Interviewer: The target is a DNA replication complex GINS family protein from a Nitrososphaeria archaeon.

Its sequence is: MSGEVSIYELVYELWRIENSTDELGKLPEGFEEKLREYFSRLKSYLRISDKMMLSTSLREAEVDAVSKLVQSLFEIRLAKIIRAVESGSYPETMSGFEKNIYMSLHRILTEHRKYVESIIMATSYSGWNIIESNYDVVCFQQDFPQIVGEDLKTYGPFKKGDIAVLPKANAQTLVVKGLVYRITIMTPELGEE

The starting minibinder is: MTKEEKEAYLKAIADPDLTEEEREELAKAFLADAAQENGGKITAKELEELLQEMADYMEAYMQ

This is the structural model for those sequences.
């Protein structure tokens, strides 16, 4: 069979199937890469094309239509993934990124269930705290050169007395070596009344 | 950090239902975002200003 299906036709057919079934469909191998290439090429074309030509206007309309279909396709898929998390099923047709989404949602919903159970059982909930930060505030006790943190971001350079906010693992290492000390952030307290 | 992100942090920090530990952790996240453009550094003056803004939001929350 010769001939290639256009990206529009591919996305439309996947959207149509996804929209008409309850089960999560399987995306073709390399689908995400094909979409990235499509949008990259058309963005480059539209940057250098003559805005007054009809062909440019038709290309802009095509990009808009494909974008809307892609957004709708992935929104429908996300809704199915959320329902799967709620029902305890695991769709084998999820992409790699979608599997990460599934596991994160599953963890959040599990903690919510534990919280509700603690209310029913009249016990304290001491599980996962979503508000927990990944950072510490420290003061440098000596000069310290620029470093790359565990979050792959650049920190410093620092001088003695500098106040800095560092990833917790990095801060802990420096505290153990005696190079910094932690600062407690004192937030204003609210009255009991 | 955008103005909208800053306001969201301040409103969240001002929530009276937070424990003191939760408020401190959220304040650390706020300070981390504020310091990101300066290599993780925050001056004592900037820290005082940000703490004052948190106090102001907490007082307004009680009204």
């Amino acid at each position: 069979m010769s001939g290639e299906v256009s990206i529009y036709e591919l996305v439309y057919e996947l959207w149509r199937i996804e929209n008409s079934t309850d089960e999560l469909g399987k995306l073709p191998e390399g689908f995400e890469e094909k979409l990235r290439e499509y949008f990259s090429r058309l963005k480059s074309y539209l940057r250098i094309s003559d805005k007054m030509m009809l062909s440019t206007s038709l290309r802009e309309a095509e990009v808009d239509a494909v974008s809307k279909l892609v957004q709708s396709l992935f929104e429908i898929r996300l809704a199915k993934i959320i329902r799967a998390v709620e029902s305890g099923s695991y769709p084998e047709t999820m992409s790699g990124f979608e599997k990460n989404i599934y596991m994160s949602l599953h963890r959040i919903l599990t903690e919510h269930r534990k919280y509700v159970e603690s209310i029913i059982m009249a016990t304290s909930y001491s599980g996962w705290n979503i508000i927990e930060s990944n950072y510490d505030v420290v003061c440098f006790q000596q000069d310290f050169p620029q470093i790359v943190g565990e979050d792959l971001k650049t920190y410093g350079p620092f001088k003695k007395g500098d106040i800095a906010v560092l990833p917790k693992a990095n801060a802990q290492t420096l505290v153990v070596k005696g190079l910094v000390y932690r600062i407690t952030i004192m937030t204003p307290e609210l009255g009991e009344e | 950090m955008t103005k909208e992100e800053k306001e969201a942090y301040l409103k969240a920090i001002a929530d009276p239902d937070l424990t003191e530990e939760e408020r401190e952790e959220l304040a650390k996240a706020f300070l981390a975002d504020a310091a990101q453009e300066n290599g993780g550094k925050i001056t004592a003056k900037e820290l005082e200003e940000l703490l004052q803004e948190m106090a102001d939001y907490m007082e307004a929350y009680m009204q």

Designer: However plausible they seem, all the structures and binding effects here are computed, not measured.

Interviewer: Is Ile42→Val predicted to weaken the binder's interaction with the target?

Designer: No, it is essentially unaffected, so the starting design remains the reference. Either residue at this loop position forms a backbone hydrogen bond with target Ile163. The shorter valine loses contact with target Val165, apparently at little cost.

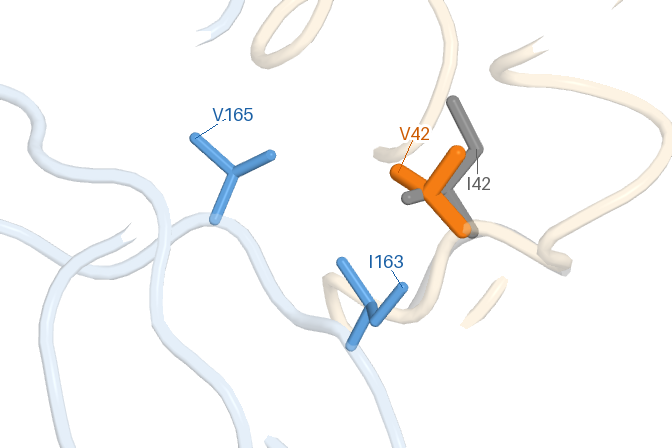
Ile42→Val beside Ile163 and Val165, with the old side chain gray, the new one orange and target residues blue. The close-ups each come from a single predicted structure, whose polar contacts are dashed; a bond that most other predictions lack is treated as absent in the text.

Interviewer: Would Glu24→Ala leave the binder binding any differently from the reference?

Designer: Essentially no differently, by prediction, and it is not kept. In helix 2, the glutamate only grazes target Thr184 and Ile185, and alanine still brushes Ile185, so there seems little to lose.

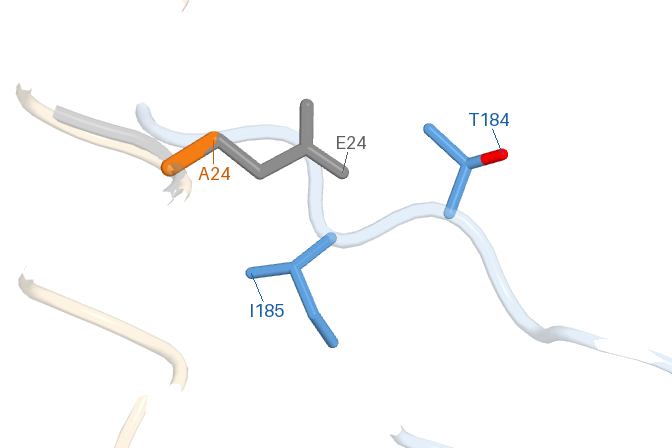
Glu24→Ala with target Thr184 and Ile185.

Interviewer: Does the Leu18→Arg candidate weaken or strengthen the modelled association?

Designer: Neither, so leucine stays. It lightly touches target Ile131 from a loop. The longer arginine rests against that residue more fully, but gains no partner for its charge.

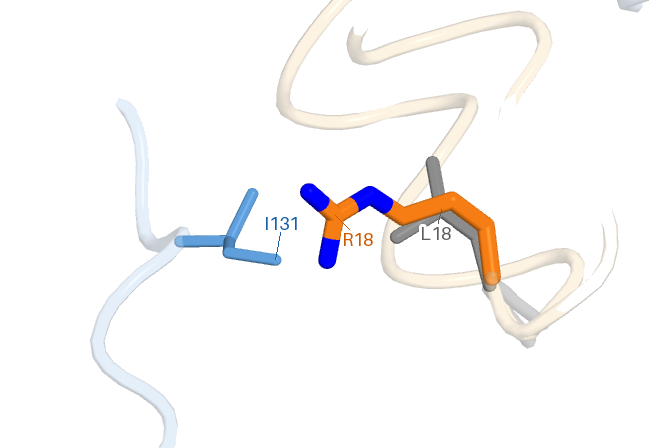
Leu18→Arg with target Ile131.

Interviewer: What would you anticipate for binding with Lys28→Asp?

Designer: A predicted decline, so it is dropped. The helix 2 lysine forms a salt bridge with target Asp136. Aspartate would put a negative charge there and probably repel it, though this candidate's placement is too uncertain to read its contacts.

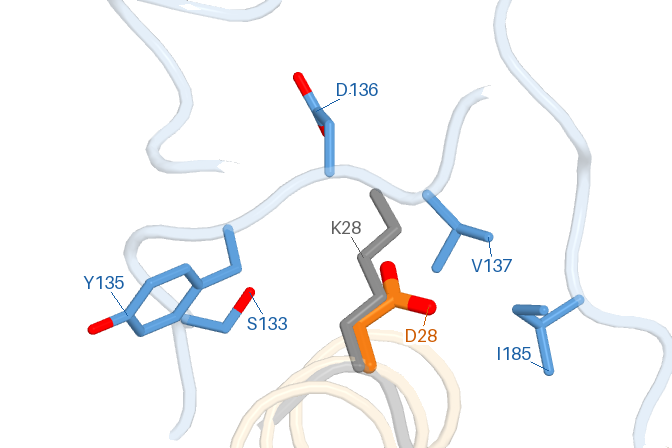
Lys28→Asp laid onto the reference pose, with target residues including Tyr135 and Asp136.

Interviewer: Would Arg23→Tyr help or hurt the predicted interaction?

Designer: Neither, really, and arginine stays. It lies against target Thr187 from helix 2, whereas the tyrosine ring also covers Met186 and Pro188. The broader contact brings no clear benefit.

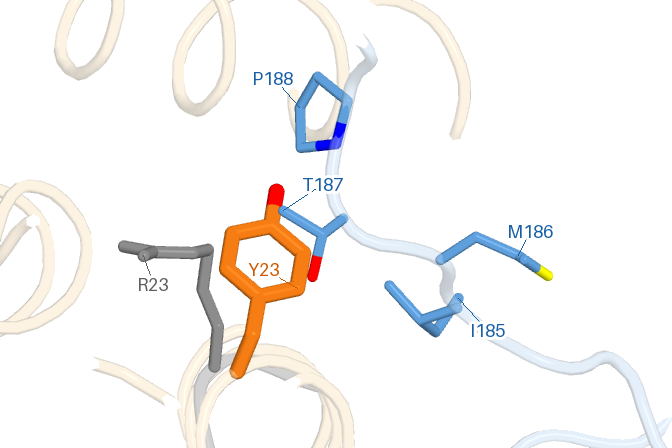
Arg23→Tyr with target Ile185, Met186, Thr187 and Pro188.

Interviewer: Does Glu25→Arg weaken the interaction?

Designer: No, it is predicted to tighten, and this becomes the reference. The helix 2 glutamate hydrogen-bonds to target Ser133 and pairs with Lys168. Arginine gives those up and leans on target Asn134, while binder Lys28 gains contact with target Tyr135. Trading polar bonds for that modest packing does not readily explain the gain.

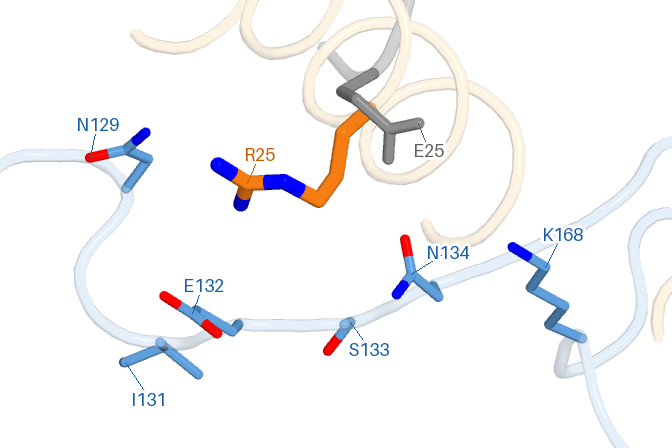
Glu25→Arg with target residues including Ser133, Asn134 and Lys168.

Interviewer: Would Glu20→Phe make the binder bind any differently?

Designer: Yes, more strongly in the prediction, and it joins Arg25 in the reference. The helix 2 glutamate sits near target Glu189, a like charge. Phenylalanine instead lies across target Met186, Thr187 and Pro188, plausibly replacing repulsion with nonpolar packing. The binder also shifts, bringing its Glu24 against Met186 while helix 3 loses contacts with target Pro188 and Leu190.

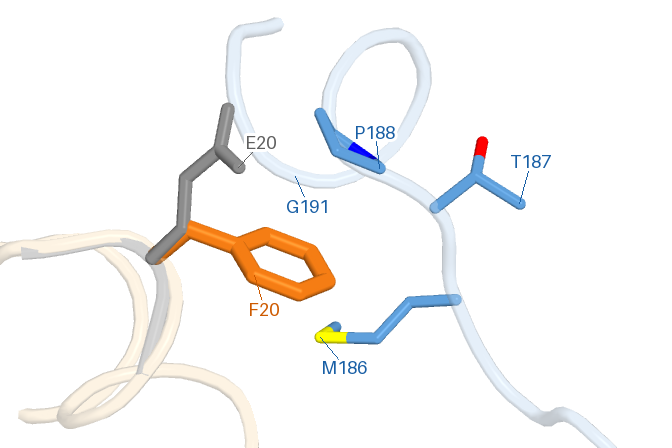
Glu20→Phe with target Met186, Thr187 and Pro188, the earlier binder laid onto the candidate's pose.

Interviewer: Does Met58→Ile weaken or strengthen the association?

Designer: It is predicted to do neither, and is not retained. Both nonpolar side chains merely skim target Met186 from helix 3, so their shape seems to matter little.

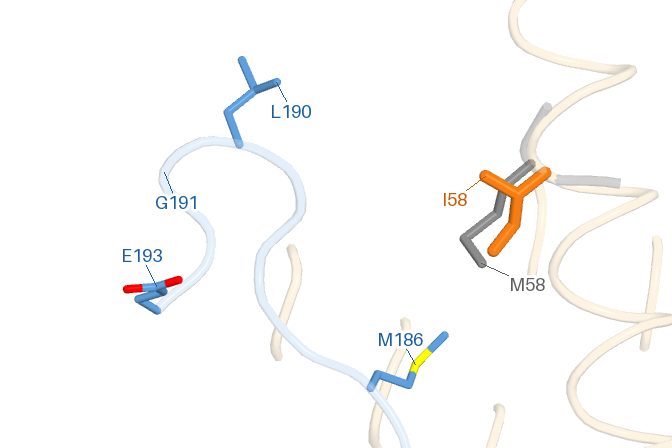
Met58→Ile with target Met186, Leu190, Gly191 and Glu193.

Interviewer: What do you expect for binding from Phe20→Gln/Gln36→Ala/Ala44→Lys?

Designer: A decline in the prediction, so none is kept. Gln20 hydrogen-bonds to target Thr187 but gives up the ring's packing. Ala36, in helix 2, loses the glutamine's contact with target Lys153. Lys44, in helix 3, presses on target Ile163, which alanine hardly reaches. The lost packing may outweigh the gains, but the binder also moves, and no single mutation can be blamed.

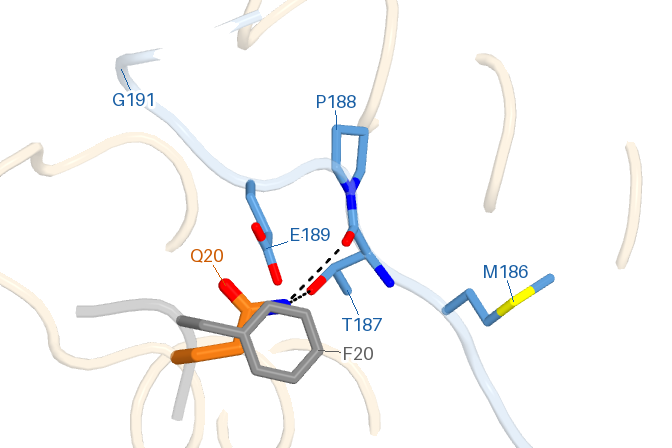
Phe20→Gln with target residues including Met186, Thr187 and Pro188.

Interviewer: Would Met1→Trp help or hurt?

Designer: It hurts predicted binding, so methionine stays. At the binder's N-terminus, methionine just grazes target Arg113, and tryptophan finds no stable contact. So small a change at the interface leaves the decline unexplained.

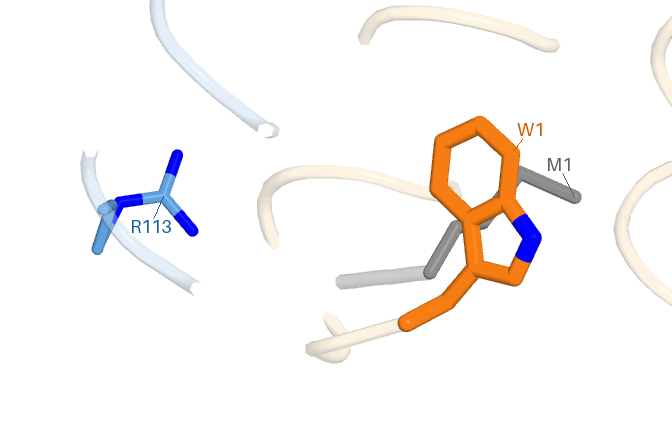
Met1→Trp with target Arg113.

Interviewer: Does Ala32→Asp weaken the interaction?

Designer: Yes, the modelled interaction weakens, and the mutation is discarded. The helix 2 alanine nestles against target Tyr135 and Val165. Aspartate keeps those contacts, adding a salt bridge to target Lys153 and a hydrogen bond to Tyr155, but it comes close to Asp151 and the binder shifts. Repulsion and the cost of burying a charge probably outweigh the new bonds.

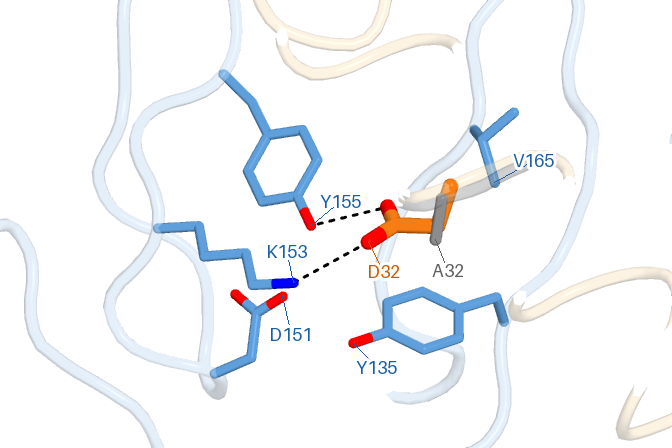
Ala32→Asp with target Tyr135, Asp151, Lys153, Tyr155 and Val165.

Interviewer: Would the binder bind any differently with Lys28→Tyr?

Designer: Yes, more weakly by prediction, so lysine remains. Tyrosine spreads over target Tyr135, Asp136, Val137 and Ile185, but cannot replace the salt bridge to Asp136. The pose changes, and binder Ala32 loses target Val165. Since aspartate also fares worse here, the positive charge seems to matter.

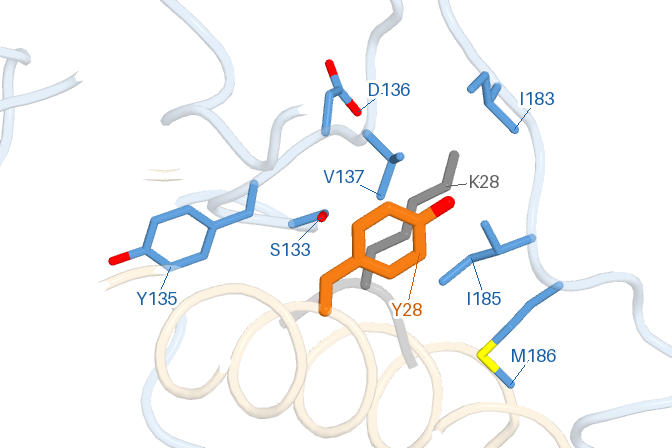
Lys28→Tyr with target residues including Tyr135, Asp136, Val137 and Ile185.

Interviewer: Does Asp15→Ser/Ile42→Val/Met58→Arg weaken or strengthen the association?

Designer: It is predicted to strengthen it, and all three enter the reference. In a loop, Ser15 touches target Lys99 where aspartate had a salt bridge. Val42 keeps isoleucine's backbone bond and packing with target Ile163. Arg58 replaces a glancing contact with salt bridges to target Glu189 and Glu192. As the binder shifts, its Arg23 also pairs with Glu192, and its Lys41 meets target Asp162. Matching those acidic residues is an appealing explanation, but Arg58's contribution is not isolated.

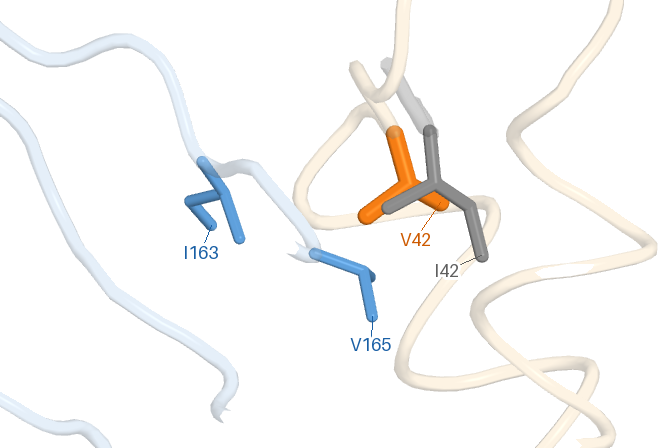
Ile42→Val with target Ile163 and Val165.

Interviewer: What would you anticipate from Gly39→Tyr?

Designer: Essentially no change in predicted binding, so glycine stays. Tyrosine preserves this loop's backbone hydrogen bond to target Gly156 and adds packing along Thr154, Tyr155 and Gly156. Meanwhile, binder Gln36 loses its hydrogen bond to target Lys153, and binder Lys41 leaves target Asp162. The gains and losses may cancel.

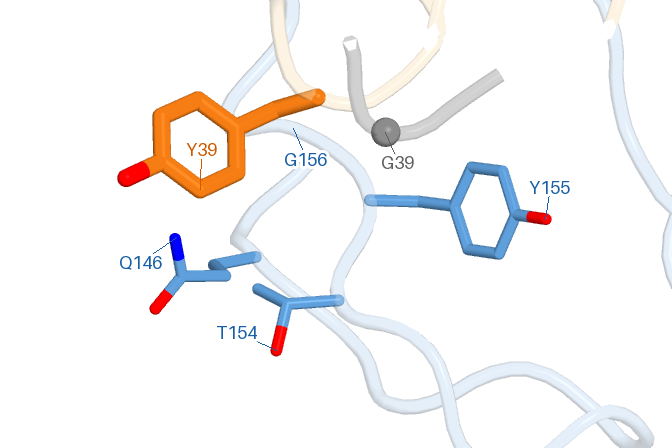
Gly39→Tyr with target Gln146, Thr154, Tyr155 and Gly156.

Interviewer: Would Val42→Ile help or hurt?

Designer: Neither, in the prediction, so valine stays. Both pack against target Ile163 and bond to its backbone, although binder Lys41 loses contact with target Asp162. This suggests that the earlier triple mutation owes its gain to Ser15, Arg58 or both.

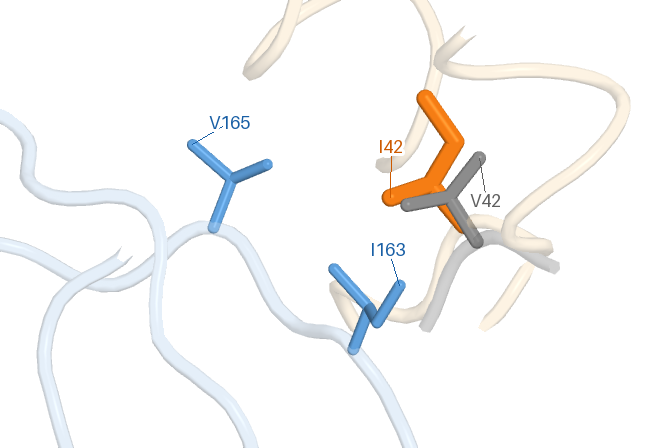
Val42→Ile with target Ile163 and Val165.

Interviewer: Which design comes out best overall?

Designer: The one carrying Asp15→Ser/Glu20→Phe/Glu25→Arg/Ile42→Val/Met58→Arg. It is predicted to bind far better than the starting design, with a confidently modelled interface.

Its sequence is: MTKEEKEAYLKAIASPDLTFEERERLAKAFLADAAQENGGKVTAKELEELLQEMADYREAYMQ

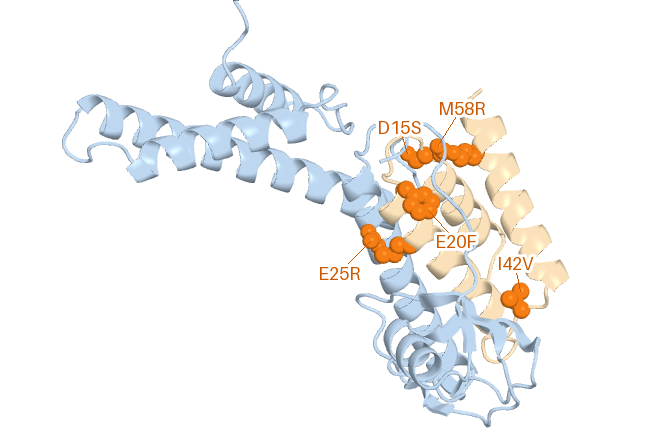
The final complex, with the target pale blue, the binder pale orange and side chains that differ from the start as orange spheres.

Interviewer: What does this target want from a binder?

Designer: The predictions favor a helix 2 with an aromatic ring at position 20 over target Met186 to Pro188, a positive charge at 28 facing Asp136, and a small nonpolar residue at 32 against Tyr135 and Val165. Arginine is preferred to glutamate at 25, for unclear reasons. Binder arginines at 23 and 58 appear to suit the target's acidic tail, though their separate contributions are unknown.

The binder loop from 39 to 42 holds on largely through backbone hydrogen bonds, with valine or isoleucine equally acceptable at 42. In the final model, binder Leu31 and Leu51 also cover target Ile185, while binder Tyr9 and Asp33 engage target Arg107, but these positions are untested.

The predictions argue against acidic residues at binder positions 20, 28 and 32, against trading Lys28's charge for bulk, and against tryptophan at the N-terminus. Extra packing alone, as at 18, 23 and 39, brings no clear predicted gain.